User: The target is a bacterial DUF433 domain-containing protein, and the site spans helices and neighbouring loops. The binder is a nanobody.

Target sequence: MNYLATGYKHIQLDENHVPIIEGSTMKVVELITSHITYGWSPEELHFQYPHVALGKIYSALAYYWDHQTALDSDMKQRLEKVKTLQHQAPQSRITQKLKERGVIS

Starting nanobody: QVQLQESGGGVVGPGGSLRLACAFSGRIDEIPRLAWFRQTPGEERDFVAAIMPLLDSPSYGDFVEGRFTITRDNAKNTVNLQMNFLKPEDTADYYCAANVGKKGSRPERYWGQGTQVTVSS

Folding the sequences together gives this model.
């Protein structure tokens, strides 16, 4: 029960200071990864994540752009950890899009 | 195209455990999200858990209350749902879903056929 406010409606920080969407354990970085990879609109993101209200999706997107450096760093760390475990990332569409955006190397 | 096959459903007593598996046909890095939903007769499908394999990032519905764990197994190309401390209200059809997208296309979601979980004394 140690969620911290962020000043954005619907967005909290968990115990590890990871931005999450209220009412679920979905992380902002999960939504953003989908957005970056496929260019999905908020309505299309809602289709993919129907348990997340559209207003929460818009707040998560706004939060991301205002905190881009921190969230891009978090995304990079997660991708590097998975890359170490899987060895599949260099050829994926998701990985290529994130490289093009400069989130990963 | 993504094909999904659930397995591991069955009957268990209250407090018991079950492990569901969702086998999928696509490459793990082409599936932005795999999820479990459940449905009881006459109700809409409820979100149970999801994982974004690329980030190894799980999320859960509120009713899970730490009892379920979603994981991926890249060697078997499956996503698993470990369900512990099962309650009668967890009785439902459990469905695996894969969210996919193509450049220039609307996002798509594919569903498996479901696996029944029954929790009874």
């Amino acid at each position: 029960m140690n969620y911290l406010a962020t000043g954005y409606k619907h967005i909290q920080l968990d115990e590890n200071h990871v931005p999450i969407i209220e009412g679920s354990t979905m992380k902002v970085v999960e939504l953003i990864t989908s957005h970056i990879t496929y260019g999905w609109s908020p309505e299309e993101l809602h289709f993919q994540y129907p348990h997340v209200a559209l207003g929460k999706i818009y707040s998560a997107l706004a939060y991301y752009w205002d905190h881009q450096t921190a969230l891009d760093s978090d995304m990079k760390q997660r991708l590097e950890k998975v890359k170490t475990l899987q060895h599949q990332a260099p050829q994926s569409r998701i990985t290529q899009k994130l490289k093009e955006r400069g989130v990963i190397s | 195209q993504v094909q999904l096959q659930e397995s591991g459903g069955g009957v268990v007593g209250p407090g018991g455990s079950l492990r569901l598996a969702c086998a999928f046909s696509g490459r793990i890095d082409e599936i932005p999200r795999l999820a479990w939903f459940r449905q009881t007769p006459g109700e809409e499908r409820d979100f149970v858990a999801a994982i974004m394999p690329l980030l190894d990032s799980p999320s859960y519905g509120d009713f899970v209350e730490g009892r379920f764990t979603i994981t991926r197994d890249n060697a078997k190309n499956t996503v698993n749902l470990q369900m512990n401390f099962l309650k009668p209200e967890d009785t439902a059809d459990y469905y695996c879903a894969a969210n996919v997208g193509k450049k220039g296309s609307r996002p798509e979601r594919y569903w498996g056929q479901g696996t029944q979980v029954t929790v009874s004394s």

How are the designs judged?

Advisor: Every structure and effect on binding here comes from computation, not experiment. Each design mutates the reference, meaning the best nanobody so far, and is compared with it. Numbering is sequential along each chain, not by an antibody scheme.

User: The starting nanobody has no reliable pose, so its contacts are unknown. Rate p.Arg27His in CDR1, p.Leu54Phe in CDR2 and p.Lys102Asp in CDR3 together: helps, hurts, or neutral?

Advisor: Hurts, by prediction. The design loses positive charge and gains aromatic bulk, but still has no dependable pose to explain the result.

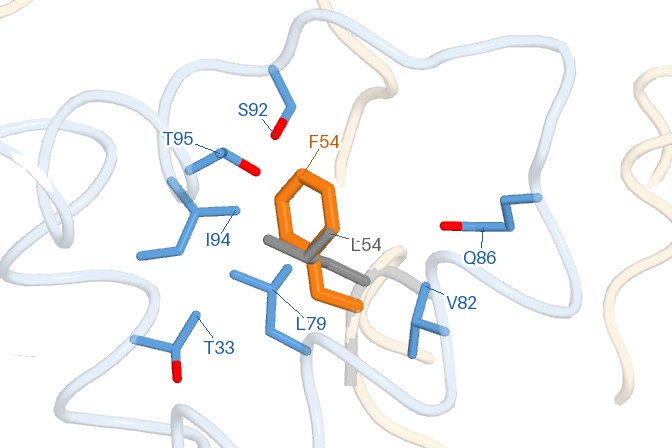
Mutation p.Leu54Phe, old side chain gray and new orange, with target residues including Thr33, Leu79 and Ile94 in blue. Dashes in these pictures mark polar contacts in a single prediction; the description keeps to bonds found in a majority of the models.

User: What happens to binding with p.Arg106Lys and p.Pro107Phe, both in CDR3?

Advisor: It likely goes down. The nanobody's placement remains uncertain, so no contact can be blamed.

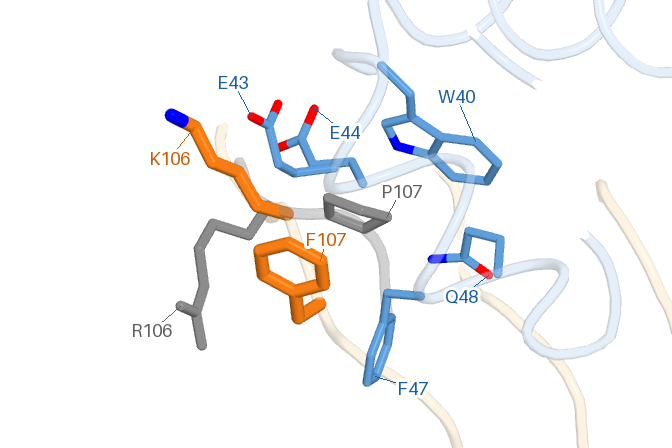
Mutations p.Arg106Lys and p.Pro107Phe with target Trp40, Glu44 and Phe47.

User: What's the likely effect of p.Pro32Leu in CDR1 with p.Leu54Met and p.Asp56Ala in CDR2?

Advisor: Likely a loss in binding. Again no clear pose emerges, and the starting nanobody stays the reference.

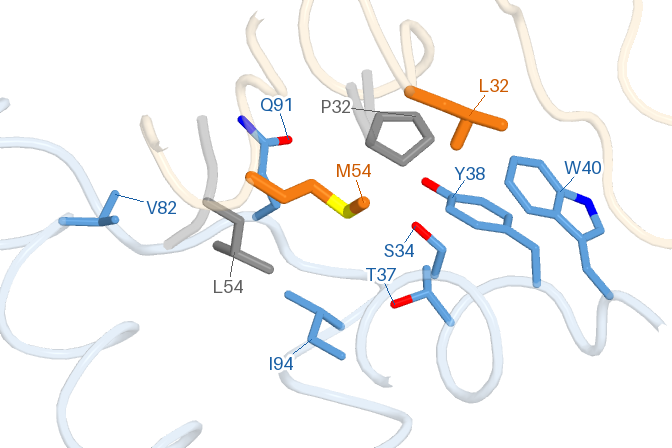
Mutations p.Pro32Leu and p.Leu54Met with target Tyr38, Trp40 and Ile94.

User: Is the p.Ser105Ile design, changed in CDR3, better, worse, or the same as the reference?

Advisor: Worse, as modelled. A small polar side chain becomes a branched hydrophobic one, but without a settled pose the cause is unclear.

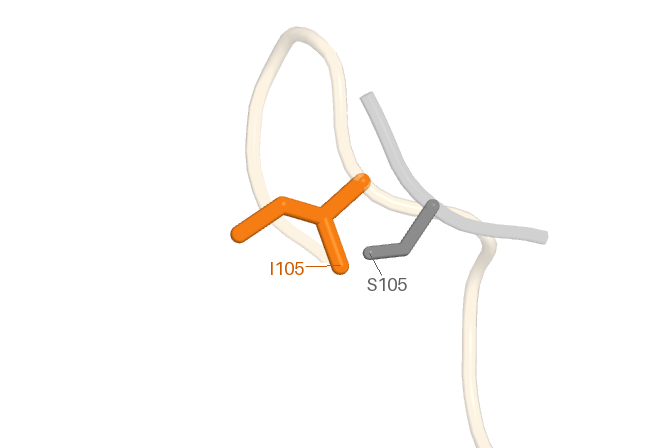
Mutation p.Ser105Ile, with no target residue close enough to draw.

User: In terms of binding, is p.Pro32Val in CDR1 an improvement or a regression?

Advisor: A predicted improvement, and it becomes the reference. There is now a credible pose, with binder Val32 against target Tyr38. Valine may offer the ring a compact hydrophobic partner. Simply removing proline may not suffice, since leucine here fares worse, though alongside other mutations.

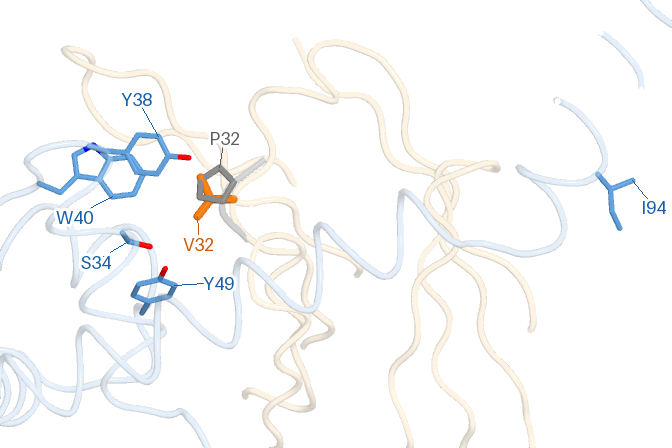
Mutation p.Pro32Val with target Ser34, Tyr38 and Trp40.

User: Binder Ser57 in CDR2 hydrogen-bonds to target Lys27 and Glu30 and rests against the latter. Does the p.Ser57Thr design retain less affinity than the reference?

Advisor: No, it is predicted to retain about the same, and serine stays. Threonine still touches target Glu30 but makes neither hydrogen bond. The contacts don't explain why that costs so little.

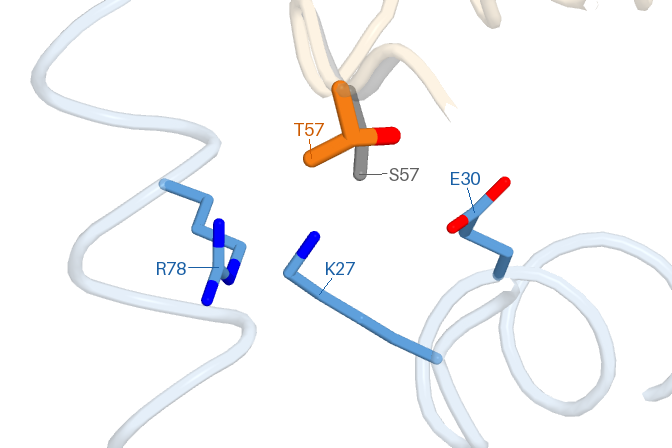
Mutation p.Ser57Thr with target Lys27, Glu30 and Arg78.

User: In CDR2, binder Met52 lies against target Glu30 and Thr33, binder Pro53 grazes target Val82, and binder Ser57 has those hydrogen bonds. Rate p.Met52Tyr, p.Pro53Arg and p.Ser57Thr together: helps, hurts, or neutral?

Advisor: Hurts badly, in the prediction, and the pose becomes unreliable. Two bulkier neighbours may crowd the loop against the target, but this design cannot separate their effects.

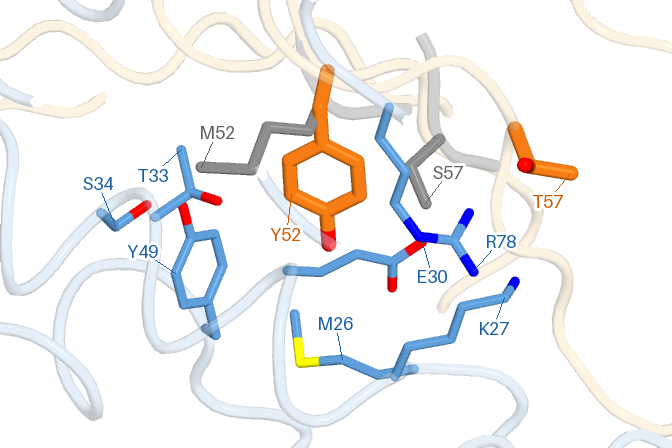
Mutations p.Met52Tyr and p.Ser57Thr with target Lys27, Glu30 and Thr33.

User: Binder Arg33 in CDR1 leans on target Tyr49, binder Ser57 bonds to target Lys27 and Glu30, and binder Lys102 brushes target Tyr38. What happens to binding with p.Arg33Met, p.Ser57Gln and p.Lys102Met?

Advisor: It likely goes down. The pose shifts, with binder Met33 meeting target Gln48 and Tyr49, while binder Gln57 and Met102 make only glancing contacts. Binder Met52 leaves target Glu30 and Thr33 for Tyr49. The new contacts seem not to repay CDR2's loosened hold.

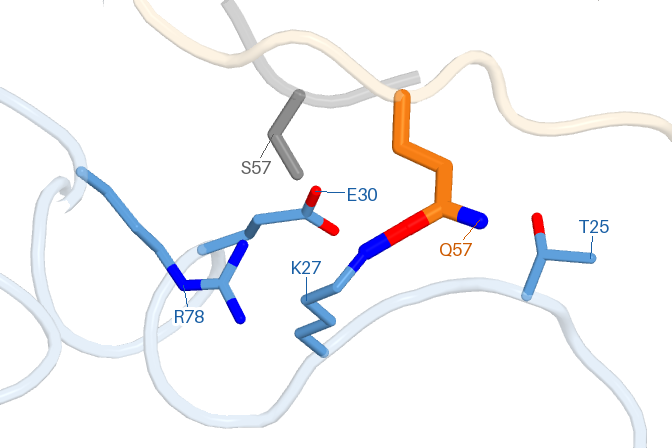
Mutation p.Ser57Gln with target Thr25, Lys27 and Glu30.

User: What's the likely effect of p.Met52Tyr alone, replacing the methionine that sits against target Glu30 and Thr33?

Advisor: Likely a large loss in binding. No trustworthy pose remains, so this mutation is damaging by itself. Perhaps a rigid ring tipped with a hydroxyl cannot settle where flexible methionine fits.

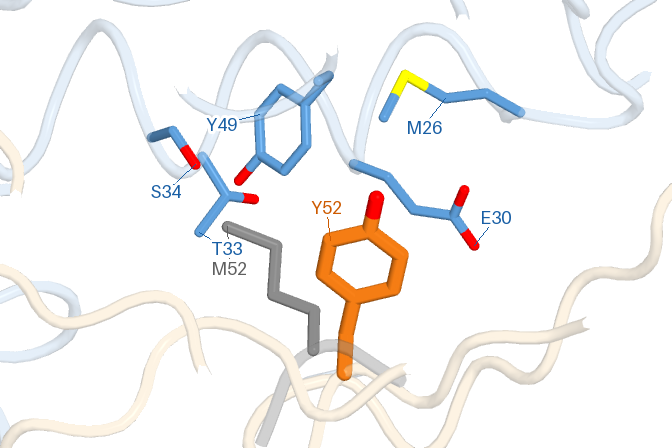
Mutation p.Met52Tyr with target Met26, Glu30, Thr33 and Tyr49.

User: Binder Ser105 now has a backbone hydrogen bond with target Trp40. On this reference, is p.Ser105Ile better, worse, or the same?

Advisor: Worse, by prediction. Isoleucine only skims target Trp40, and the bond is gone. Binder Leu54 gains contact with target Ile94, but binder Arg109 leaves target Phe47, and binder Lys103 nears target Lys97. The lost contacts and the repulsion between lysines may account for the drop.

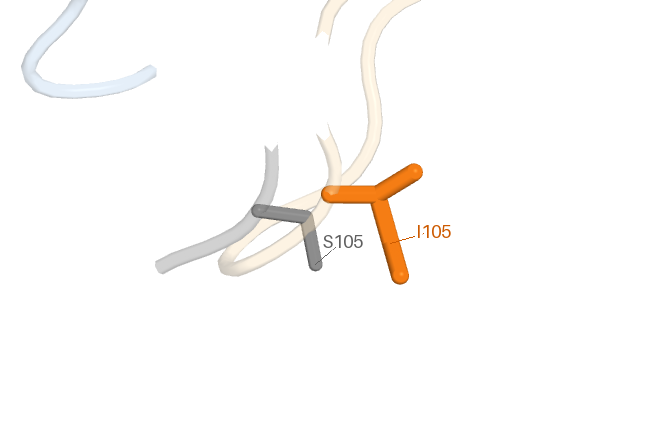
Mutation p.Ser105Ile, with no target residue within drawing range.

User: Binder Ser57 bonds to target Lys27 and Glu30, and binder Ser105 to target Trp40. Is combining p.Ser57Thr and p.Ser105Ile an improvement or a regression?

Advisor: A large predicted regression, leaving no convincing pose. Threonine is tolerated alone, but disturbing hydrogen bonds in two loops at once may leave too little to hold the nanobody in place.

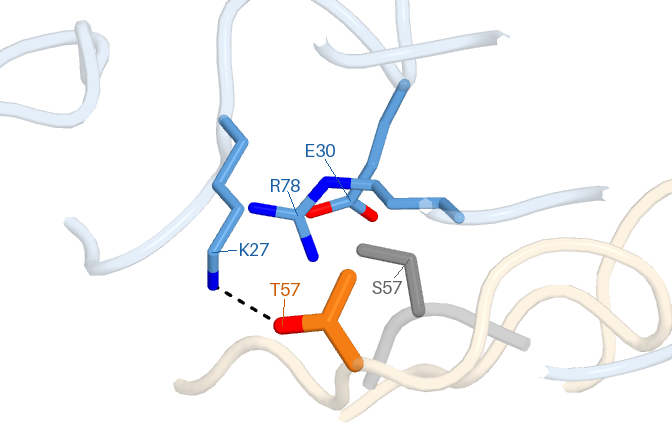
Mutation p.Ser57Thr with target Lys27, Glu30 and Arg78.

User: In CDR3, binder Gly101 grazes target Tyr38 and Trp40, binder Ser105 has its backbone bond, and binder Pro107 nestles against target Trp40, Glu44, Phe47 and Gln48. Does a design with p.Gly101Ile, p.Ser105Ile and p.Pro107Ala retain less affinity?

Advisor: No, it is predicted to hold more, and all three mutations enter the reference. Binder Ile101 presses on target Tyr38, and binder Ile105 keeps the backbone bond with target Trp40. Binder Ala107 touches that tryptophan and forms a backbone hydrogen bond with target Gln48, which binder Asn99 and Val100 release.

Isoleucine at 101 supplies hydrophobic surface that glycine lacks, and removing proline may let the loop accommodate isoleucine at 105, which is unfavorable alone. No single mutation can take the credit.

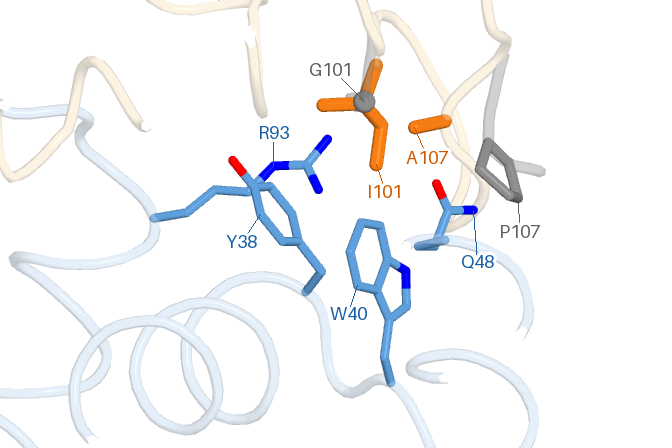
Mutations p.Gly101Ile and p.Pro107Ala with target Tyr38, Trp40 and Gln48, the old binder laid onto the new pose.

User: Also in CDR3, binder Gly104 has no lasting contact, while binder Arg106 forms a salt bridge with target Glu44. Rate p.Gly104Leu with p.Arg106Tyr: helps, hurts, or neutral?

Advisor: Hurts, as computed. Neither new residue engages the target steadily, although binder Glu30 gains a hydrogen bond to target Tyr38. Losing the charge pair or glycine's flexibility could be responsible.

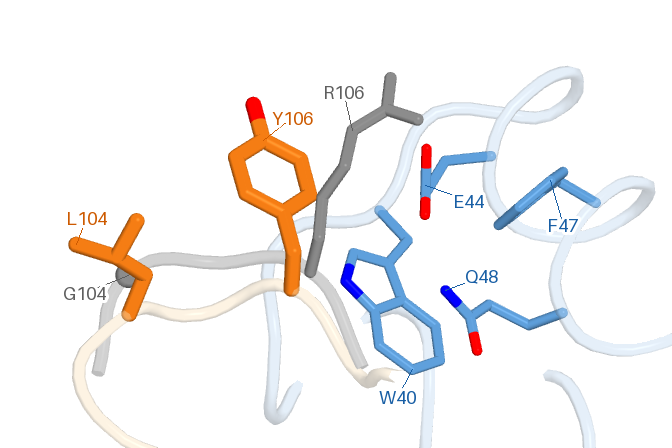
Mutations p.Gly104Leu and p.Arg106Tyr with target Trp40, Glu44 and Phe47.

User: Binder Met52 contacts target Glu30 and Thr33, and binder Leu54 contacts target Thr33, Leu79, Gln91 and Ile94. What happens to binding with p.Met52Phe and p.Leu54Tyr?

Advisor: It likely goes up, and this becomes the reference. Binder Phe52 fits against target Met26, Glu30 and Tyr49. Binder Tyr54 keeps contact with target Thr33 and Ile94 and hydrogen-bonds to target Ser34. Elsewhere, binder Asp29 gains a salt bridge with target Arg93, and binder Glu30 a hydrogen bond to target Tyr38.

A plain ring plausibly suits the methionine and tyrosine around position 52, while a hydroxyl at 54 finds a polar partner. The gain belongs to the pair.

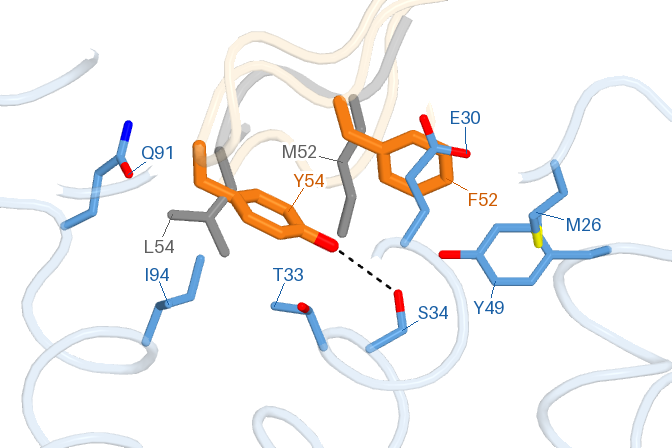
Mutations p.Met52Phe and p.Leu54Tyr with target Met26, Ser34, Tyr49 and Ile94.

User: Binder Arg33 lightly touches target Thr25 and Tyr49, and the two new rings sit as you describe. What's the likely effect of p.Arg33Ser, p.Phe52Tyr and p.Tyr54Leu?

Advisor: Likely a large loss in binding. The pose shifts, and binder Ser33 has no stable contact. Binder Tyr52 hydrogen-bonds to the backbone of target Gln48 and lies against target Tyr49 and His51, while binder Leu54 moves to target Thr37 and Tyr38. The salt bridge to target Arg93 disappears. The added hydroxyl may favor another placement at the expense of the existing contacts.

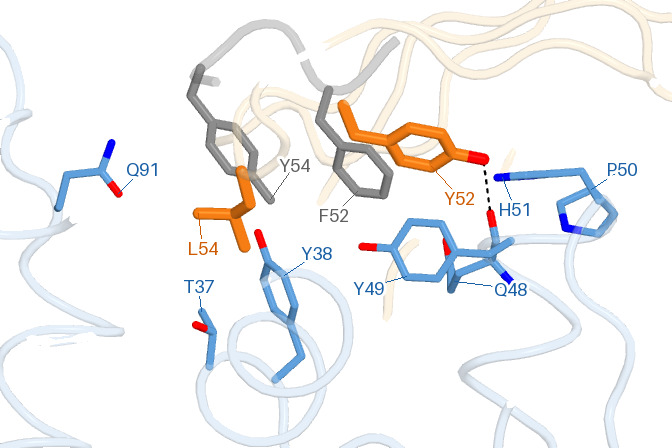
Mutations p.Phe52Tyr and p.Tyr54Leu with target Tyr38, Gln48 and His51, the old binder laid onto the new pose.

User: The reference keeps both rings, and its Ser57 hydrogen-bonds to target Lys27, Glu30 and Arg78. Is a design with p.Phe52Tyr, p.Tyr54Leu and p.Ser57Thr better, worse, or the same?

Advisor: Far worse, as modelled, and it cannot be placed reliably. Tyrosine at 52 is a suspect, given its effect alone, but three CDR2 contact points change together.

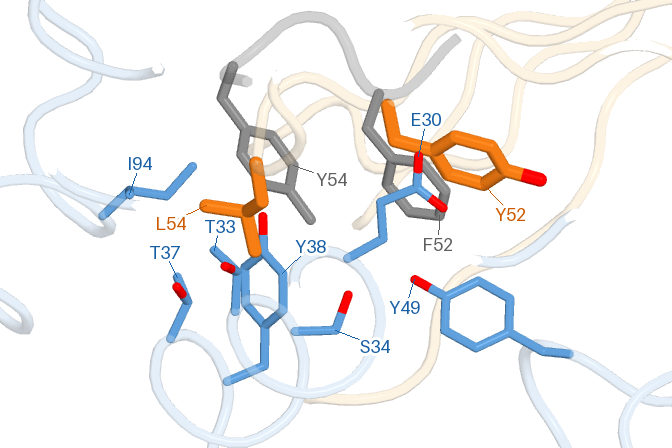
Mutations p.Phe52Tyr and p.Tyr54Leu with target Glu30, Thr33 and Ser34, the variant laid onto the earlier design's pose.

User: Binder Lys103 in CDR3 has no regular partner, unlike the rings at 52 and 54. Is p.Lys103Arg with p.Phe52Tyr and p.Tyr54Leu an improvement or a regression?

Advisor: A large predicted regression, again without a clear pose. The same two CDR2 mutations fare badly with three different companions, which points to that pair more than to the conservative lysine swap.

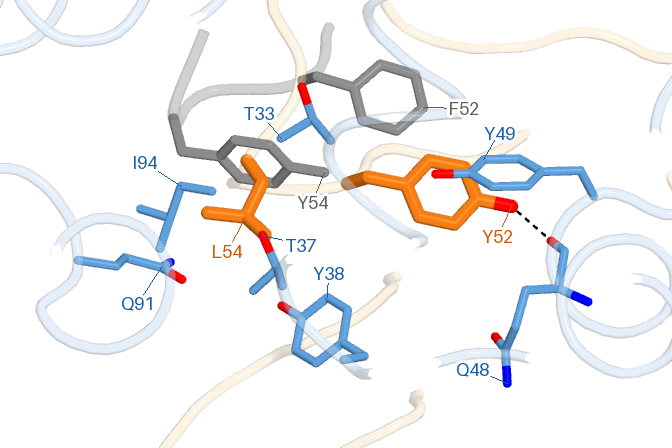
Mutations p.Phe52Tyr and p.Tyr54Leu with target Thr33, Tyr49 and Ile94.

User: Binder Asp29 in CDR1 pairs with target Arg93, binder Pro53 skims target Val82, and binder Tyr54 bonds to target Ser34. Does a design with p.Asp29Ser, p.Pro53Arg and p.Tyr54Leu retain less affinity?

Advisor: Yes, it is expected to retain far less. Binder Ser29 finds no steady partner, binder Arg53 only brushes target Tyr38 and Gln91, and binder Leu54 rests on target Thr37, Tyr38 and Gln91. Binder Asp56 also loses its salt bridge with target Lys81. Giving up two charge pairs and a hydrogen bond probably matters, even with binder Phe52 retained.

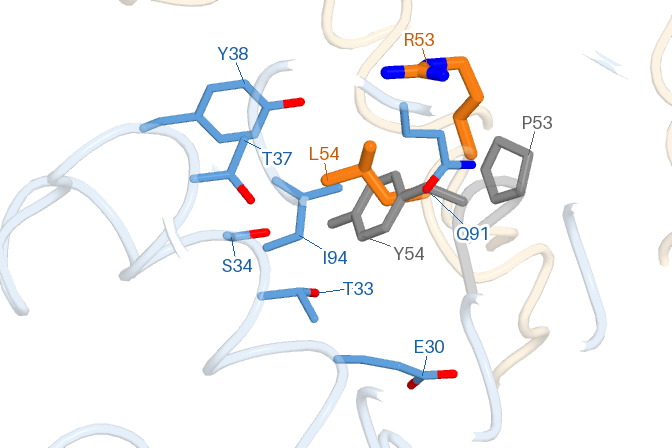
Mutations p.Pro53Arg and p.Tyr54Leu with target Thr37, Tyr38 and Gln91.

User: Binder Tyr54 bonds to target Ser34, binder Ser57 to target Lys27, Glu30 and Arg78, and binder Ala107 contacts target Trp40 and Gln48. Rate p.Tyr54Leu, p.Ser57Asp and p.Ala107Asn together: helps, hurts, or neutral?

Advisor: Hurts greatly, by prediction, with no dependable pose. Aspartate might repel target Glu30, and asparagine might fit poorly beside target Trp40, but neither effect is isolated.

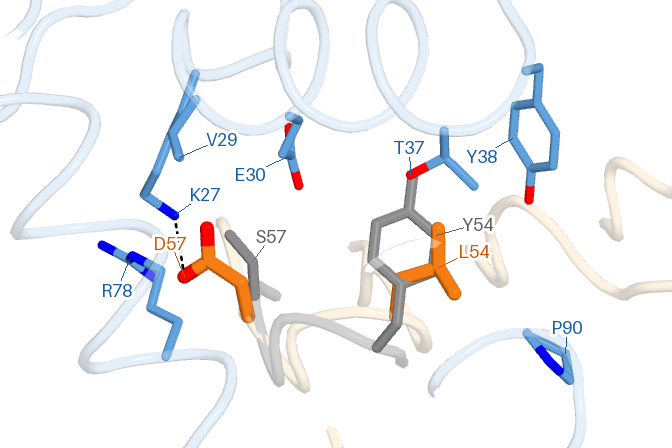
Mutations p.Tyr54Leu and p.Ser57Asp with target Lys27, Glu30, Tyr38 and Arg78.

User: Which design is best overall?

Advisor: The one carrying p.Pro32Val, p.Met52Phe, p.Leu54Tyr, p.Gly101Ile, p.Ser105Ile and p.Pro107Ala. Its predicted binding is far better than the starting nanobody's, with moderate confidence in the modelled interface.

Its sequence: QVQLQESGGGVVGPGGSLRLACAFSGRIDEIVRLAWFRQTPGEERDFVAAIFPYLDSPSYGDFVEGRFTITRDNAKNTVNLQMNFLKPEDTADYYCAANVIKKGIRAERYWGQGTQVTVSS

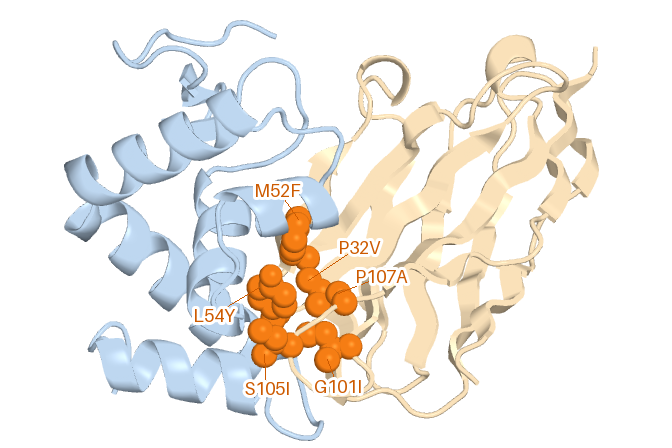
The whole final complex, target pale blue and binder pale orange, with side chains that differ from the start as orange spheres.

User: What does this target want from a binder?

Advisor: The predictions favor branched hydrophobic side chains at binder positions 32 and 101, against target Tyr38. In CDR3 they favor Ile101, Ile105 and a small Ala107 as a set, with backbone hydrogen bonds to target Trp40 and Gln48.

In CDR2, they favor a nonpolar ring, phenylalanine, at 52 together with tyrosine at 54, which can bond to target Ser34. A small, polar serine at 57 suits the charged cluster of target Lys27, Glu30 and Arg78. Acidic residues complete the interface: binder Asp29 and Glu30 pair with target Arg93, and binder Asp56 with target Lys81.

They argue most clearly against tyrosine at binder position 52 and against isoleucine at 105 without its accompanying loop mutations. Arginine at 53, glutamine or aspartate at 57, a return to leucine at 54, and replacing binder Asp29 or Arg106 also look unfavorable, though only combined mutations support those warnings.